Designing a minibinder for a THAP4-like beta-barrel

The site is a stretch of beta sheet with adjoining loops, where lysines and arginines lie among isoleucines and aromatic residues. A binder has to cover the nonpolar patches without stranding the charges between them. The target is a THAP4-like heme-binding beta-barrel domain-containing protein from Spiruromorpha.

Target sequence: MSLPLPPILEPISWIIGYWETETIAGDRFPVSFQYPYKEVLDISISEVPMFDRPPVNVSVLAYTSEGSVHSEVGFMTGKPFHEATGFAEYNKSSHGTDQVAIEMVSNTVNPGITTIEEGELHNGEIVLKLKYKRAVPPALYYLPRKSRRSFKLQGWNILVEKTYVEESTGVIRKWIKRYRRTKDYLAQY

Starting binder, a helical design of 67 residues: DEEEDEDFTGLSPAERYQKAFNKAVEIQLRRQGLSGDPDDEEAFADIDVEGFQKVFDRLMAAAERQQ

Structure prediction before any mutation:
């Protein structure tokens, strides 16, 4: 018997799942990769308690027929954060559940890359913007200057990512990914 | 029939993909009454993905026929 979904996660519960693409000929965030690849986006409930923003585990694996080319691990949270106090601020109405953050670390072919994206959930769509990035130079200079990524269901089993990236050079890159839910972690059976 | 008139000759596979993608974004955004500029961030955010996919698939089929 699985544990019940924590209520604080209900607004983003629709993104929980094991998501797979078909072969993609587009690009990748945060590090560019323009050869065809497949990707797994694995979003699951964390067993580690958090006082004020229970996390959802996020992992990404991108691979080709020759092996893994990129991996990330991290967390997605609802983020009722008040910057002045440093504590998450619980909002009893709309604010606490309409903020989202993703914090990710790359740990394979692109080691030591950290990104934090923050944004909002609105009308069933999560929209994220790059807020923090860290890597050793020169890799830091190849990370985007800014980005906007959105995630929305196109049906219970189809997740669509739309990504717009401005490189440090000013070059614009864009892509659309479609993931299929191949495992539903919330299904009762 | 704007998708079938696009010229893909002499392009590498990656160049064909990128050209088809950019054109599909332009065509679909114009059909939605939005800016057709492929670099317009706000317009791209509002693109109808199903409409885009249909246009993109036709462009990729046209590119394949030109080989």
């Amino acid at each position: 018997m699985s544990l019940p979904l924590p209520p604080i996660l209900e607004p983003i519960s629709w993104i929980i799942g094991y998501w797979e693409t078909e072969t993609i000929a587009g690009d990748r965030f945060p590090v560019s990769f323009q050869y065809p690849y497949k990707e797994v986006l694995d979003i699951s409930i964390s067993e580690v308690p958090m006082f004020d923003r229970p996390p959802v585990n996020v992992s990404v694996l991108a691979y080709t027929s020759e092996g893994s080319v990129h991996s990330e691990v991290g967390f997605m949270t609802g983020k009722p954060f008040h910057e002045a106090t440093g504590f998450a601020e619980y909002n009893k109405s709309s604010h606490g559940t309409d903020q989202v953050a993703i914090e990710m670390v790359s740990n394979t072919v692109n080691p030591g890359i950290t990104t934090i994206e923050e944004g909002e959930l609105h009308n069933g769509e999560i929209v994220l913007k790059l807020k923090y990035k860290r890597a050793v130079p020169p890799a830091l200079y190849y990370l985007p200057r800014k980005s906007r990524r959105s995630f929305k269901l196109q049906g219970w089993n189809i997740l669509v990512e739309k990504t717009y990236v401005e490189e440090s050079t000013g070059v614009i890159r864009k892509w659309i990914k479609r993931y299929r839910r191949t495992k539903d972690y919330l299904a009762q059976y | 029939d704007e998708e079938e008139d696009e010229d893909f000759t002499g392009l590498s596979p990656a160049e064909r993909y990128q050209k088809a993608f950019n054109k599909a974004v332009e065509i679909q955004l114009r059909r939605q009454g939005l800016s057709g500029d492929p670099d317009d961030e706000e317009a791209f955010a509002d693109i109808d993905v199903e409409g885009f996919q249909k246009v993109f698939d036709r462009l990729m089929a046209a590119a394949e026929r030109q080989q």

All structures and binding outcomes here are computed, and none has been checked by experiment. Each trial mutates the reference, meaning the best design so far, and is compared with it.

Trial 1. E41Y and D46R change the binder's second helix, where E41 forms a salt bridge with target K146 and lies against R148 and Y164, while D46 grazes K162. The sequence containing both is predicted to bind more loosely. It has no reliable docked position. Trading acids for a neutral ring and a cation probably suits this basic patch poorly, though neither mutation is isolated.

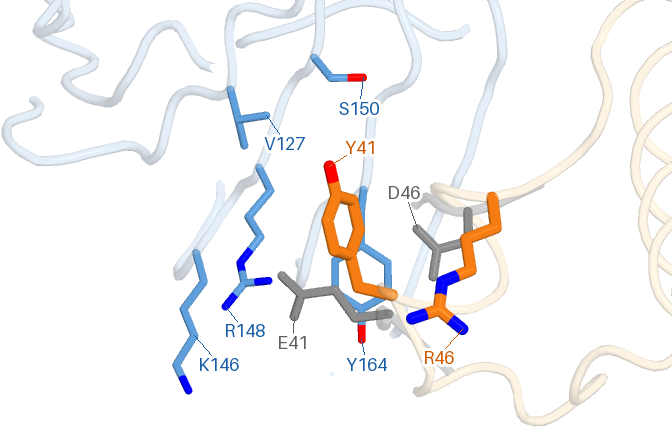
Binder mutations E41Y and D46R near target K146, R148 and Y164, with old side chains gray, new ones orange and target residues blue. Only one of the repeated predictions is pictured each time, with dashes for its possible hydrogen bonds; the description keeps to bonds found in a majority of the models.

Trial 2. E41D shortens the acid that reaches target K146, and F52L replaces a third-helix ring resting on target I176. Introduced together, they are a large predicted setback. The binder's placement becomes uncertain. Aspartate may fall short of the lysine, leucine may cover I176 less well, or both.

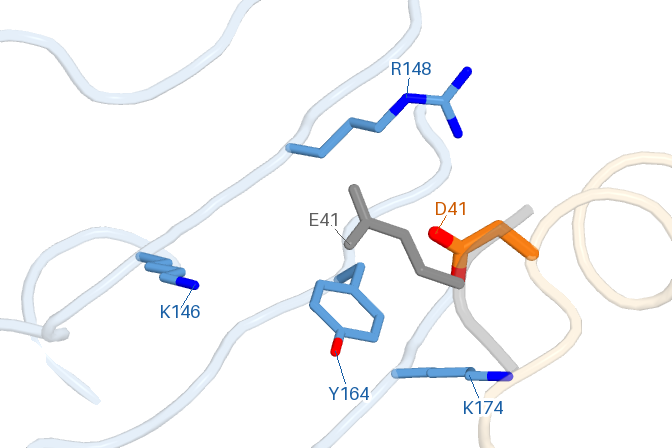
Binder E41D with target K146, R148, Y164 and K174.

Trial 3. F21M and F44E replace two binder rings: F21, in the first helix, meets target K174 and W175, and F44, in the second, lies across K162, Y164, K174 and I176. The variant shows greatly reduced binding in the prediction, with no dependable complex. Lysine has a long hydrocarbon stem, so a ring may suit this surface better than an acid, but the methionine could also be responsible.

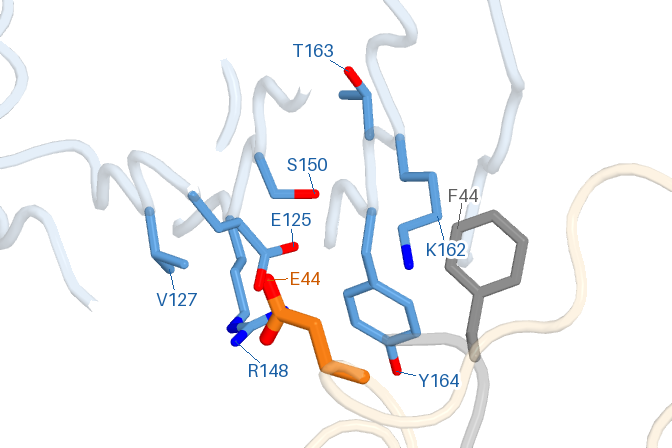
Binder F44E, overlaid on the reference pose, near target R148, K162 and Y164.

Trial 4. F21Y adds a hydroxyl to the binder ring that touches target K174 and W175. It is expected to lower affinity. Y21 keeps W175, loses K174, and reaches I176, hydrogen bonding to its backbone. Binder F44 trades target Y164 for T163 and W175, I47 gains a backbone hydrogen bond to K162, and E50 leaves Q154. The new bonds may not repay the rearrangement and the cost of stripping water from a hydroxyl.

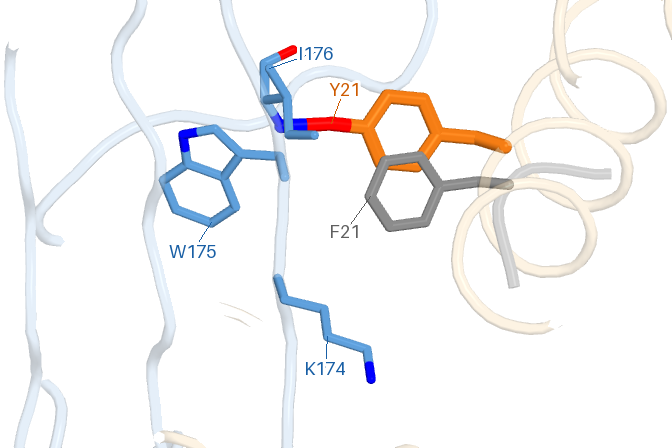
Binder F21Y with target K174, W175 and I176.

Trial 5. E41F removes the binder's salt bridge to target K146, and F44M puts a flexible chain in place of the ring over K162, Y164, K174 and I176. Computationally, this binder compares very unfavorably with the reference. No trustworthy arrangement emerges. Both new residues are hydrophobic, which suggests that greasiness alone cannot replace the original charge and shape.

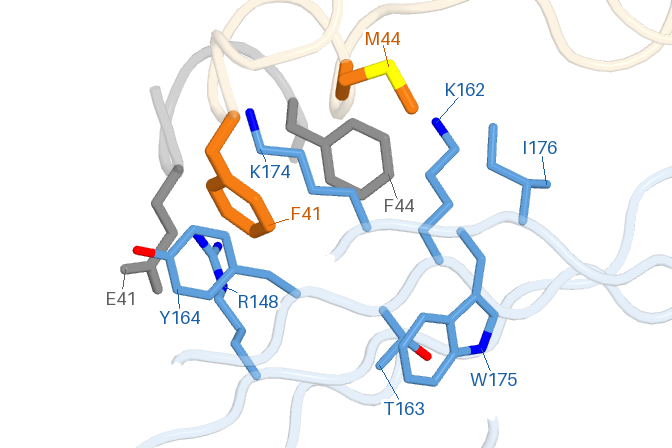
Binder F44M and E41F near target R148, K162, Y164, K174 and I176.

Trial 6. N22E changes a first-helix residue with no consistent target contact, and V49K changes a third-helix valine that sits against target V160 and K162. The sequence containing them is predicted to bind far more loosely, without a settled position. A lysine crowded between a valine and another lysine is the likelier cause, although N22E is not tested separately.

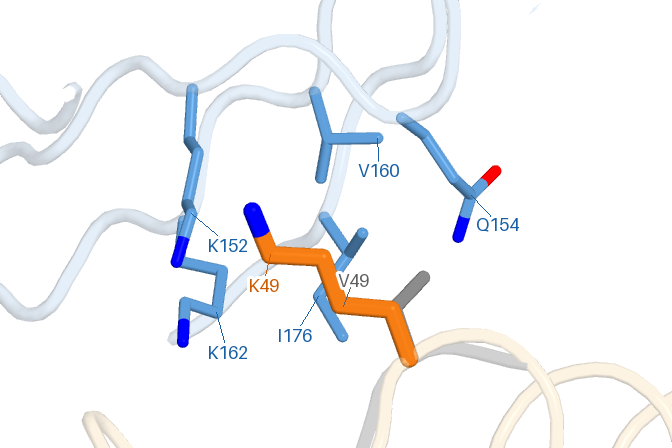
Binder V49K, overlaid on the reference pose, near target V160, K162 and I176.

Trial 7. E41Q keeps the length of the binder residue touching target K146, R148 and Y164 but removes its charge. On its own, it is a predicted setback. Q41 still lies against R148 and Y164, and only the K146 salt bridge disappears. This is good evidence that the negative charge itself contributes.

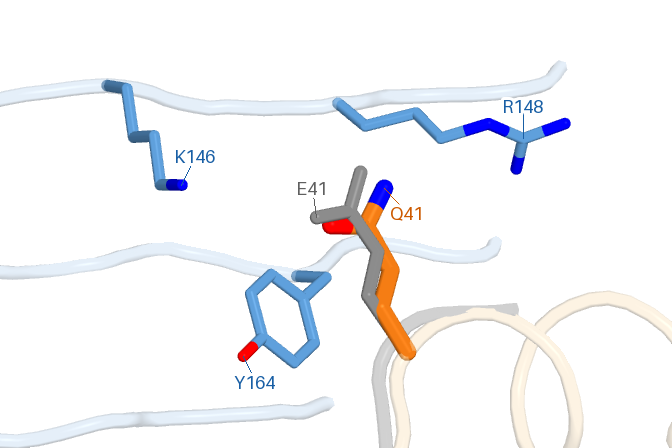
Binder E41Q with target K146, R148 and Y164.

Trial 8. E41R reverses the binder's charge opposite target K146 and R148. The variant shows sharply reduced binding in the model, and its docking is unresolved. Since neutralizing this position costs less than reversing it, repulsion probably adds to the loss of the salt bridge.

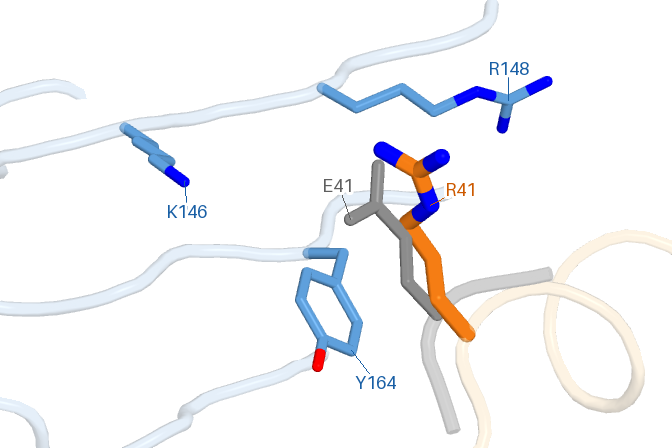
Binder E41R with target K146, R148 and Y164.

Trial 9. D39I and I47E alter the binder loops flanking the second helix. D39 pairs with target K174, touches I172 and makes a backbone hydrogen bond to Y164, while I47 only brushes K162 and I176. The mutations are expected to lower affinity greatly, and no convincing complex forms. Isoleucine cannot make the ion pair, and either change might distort its loop.

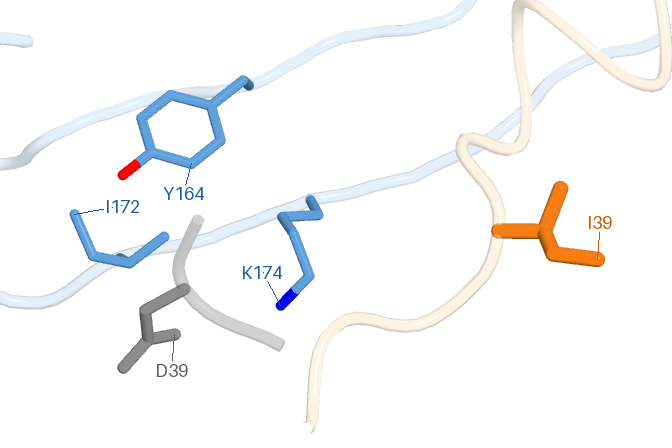
Binder D39I, overlaid on the reference pose, with target Y164, I172 and K174.

Trial 10. N22Q lengthens a binder amide that has no regular partner on the target, and F52L again replaces the ring on target I176. Computationally, the pair fares far worse than the reference, with no reliable placement. F52L is shared with trial 2 and N22Q is conservative, so suspicion falls on the leucine, without proof.

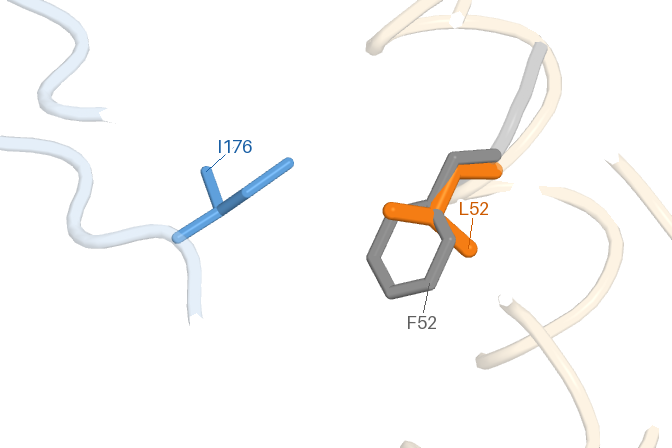
Binder F52L with target I176.

Trial 11. F52R puts a cation where the binder's phenylalanine covers target I176. The sequence containing it is predicted to bind much more loosely and cannot be placed with confidence. This single mutation shows that the position matters, probably because arginine loses nonpolar contact and brings positive charge to an already basic surface.

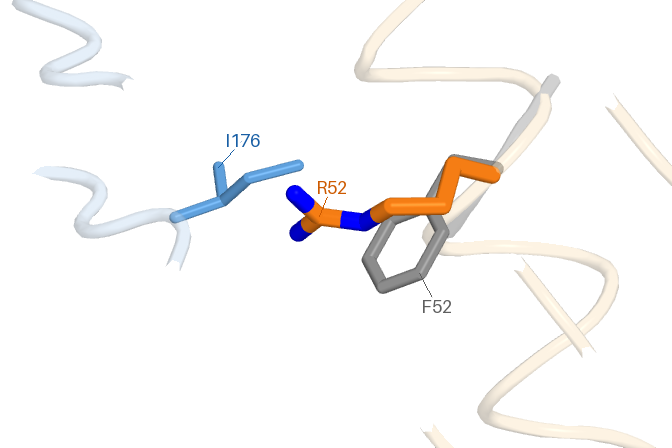
Binder F52R, overlaid on the reference pose, with target I176.

Trial 12. A45V enlarges a second-helix residue whose backbone hydrogen bonds to target K162, and E50Q neutralizes a third-helix residue touching target Q154. Together they are a large predicted setback, leaving the binding geometry undefined. Branched valine might crowd the close backbone approach or strain the helix, but the lost acid could matter too.

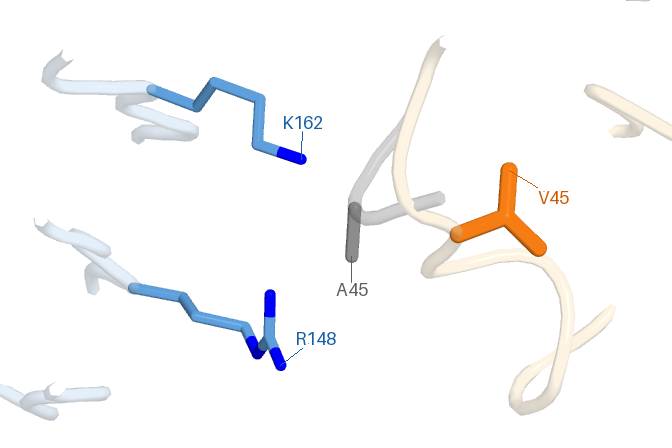
Binder A45V, overlaid on the reference pose, with target R148 and K162.

Trial 13. F21V shrinks the binder ring against target K174 and W175, and N22L makes its noncontacting neighbor hydrophobic. The variant shows much weaker predicted binding and no credible docked structure. Valine probably cannot fill the ring's space, though N22L may contribute.

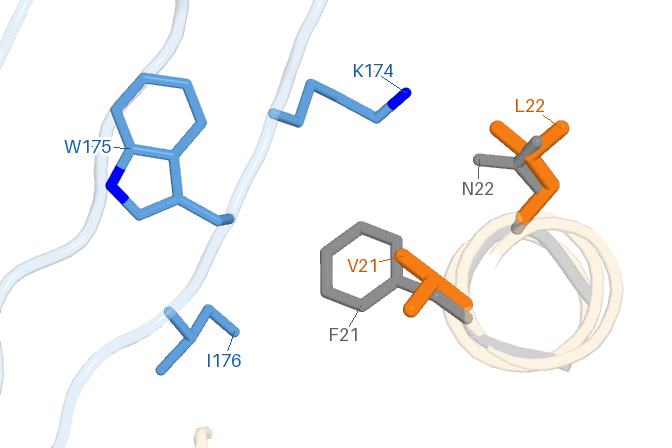
Binder F21V and N22L, overlaid on the reference pose, with target K174, W175 and I176.

Trial 14. F52K substitutes lysine for the binder ring on target I176. It is expected to lower affinity sharply, and the binder's position is again uncertain. Taken with the arginine and leucine variants, this suggests a need for a broad, uncharged surface.

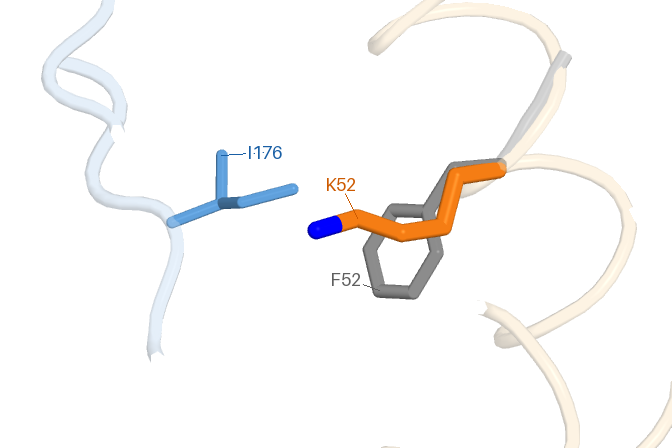
Binder F52K, overlaid on the reference pose, with target I176.

Trial 15. F44D places a short acid where the binder's ring spans target K162, Y164, K174 and I176. Computationally, it compares very poorly with the reference and yields no dependable complex. This mutation isolates position 44: nearby lysines apparently cannot compensate for losing the ring's contact, consistent with the glutamate and methionine variants.

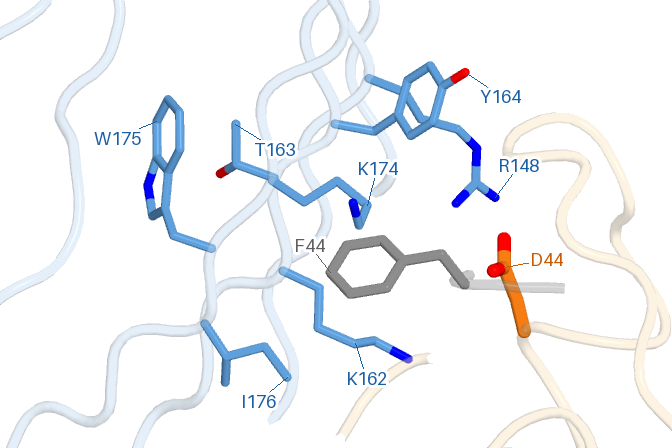
Binder F44D, overlaid on the reference pose, near target K162, Y164, K174 and I176.

Trial 16. Y17Q replaces a first-helix tyrosine that lies against target A25 and G26. The sequence containing it is predicted to bind much more tightly and becomes the reference. Q17 only skims target I24, A25 and G26, while binder F21 gains contact with A25 and G26. Removing the bulky tyrosine may let F21 settle onto this small-residue patch. Binder I47 also gains a backbone hydrogen bond to target K162 and E50 leaves Q154, but both happen in trial 4 too, so they are unlikely to explain the gain alone.

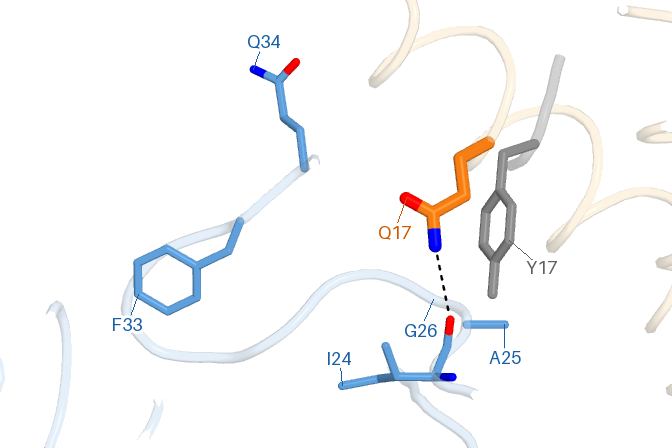
Binder Y17Q with target I24, A25 and G26.

Trial 17. A14E and D46A are added to the Y17Q binder, where first-helix A14 touches target Q34 and D46 grazes K162. The pair is a predicted improvement and is carried forward. E14 now lies against target Y35, binder Q17 also reaches Y35, and A46 still just brushes K162. Better contact with the Y35 loop is a plausible reason, but alanine could also stabilize the second helix, so the credit cannot be divided.

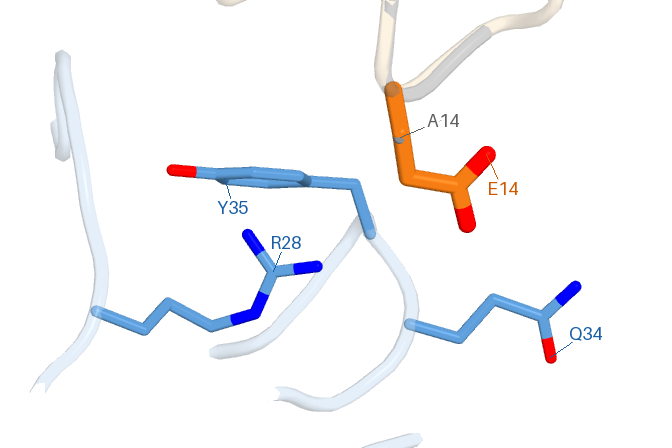
Binder A14E with target R28, Q34 and Y35.

The best design overall carries A14E, Y17Q and D46A. It has a confidently modelled interface and is predicted to bind far better than the start.

Final sequence: DEEEDEDFTGLSPEERQQKAFNKAVEIQLRRQGLSGDPDDEEAFAAIDVEGFQKVFDRLMAAAERQQ

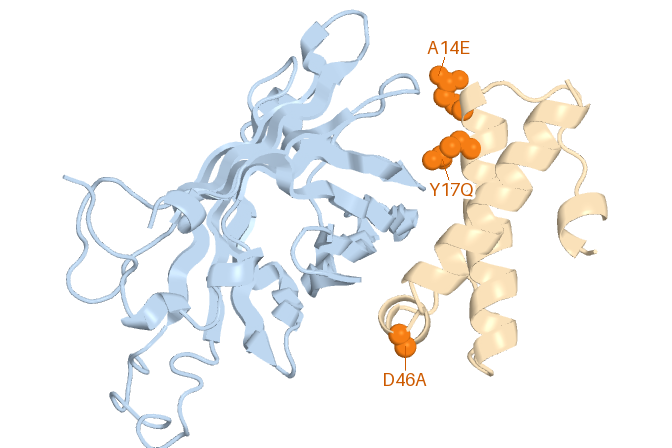
The final complex, with the target pale blue, the binder pale orange and side chains that differ from the start as orange spheres.

The predictions favor a core of phenylalanines on the binder. In the final model, F21 covers target A25, G26 and K174 through I176, F44 lies across K162, K174 and I176, and F52 meets A25 and I176. Binder V49 adds nonpolar contact with target V160, K162, I176 and R178, and binder P38, D39, A45 and I47 hold the target's strands through backbone hydrogen bonds.

Around that core, the predictions favor glutamate at binder position 41, facing target K146, and glutamine over tyrosine at 17, where it ends up hydrogen bonding to target Y35 and the I24 backbone. E14 and A46 are supported only as a pair. They disfavor charges at 44 or 52, a hydroxyl on the ring at 21, and neutralizing or reversing the acid at 41. Paired mutations also caution against shrinking the rings or changing D39, A45 and V49. Although the target site is basic, the modelled preference is for a well-placed acid beside the lysines and rings across their stems.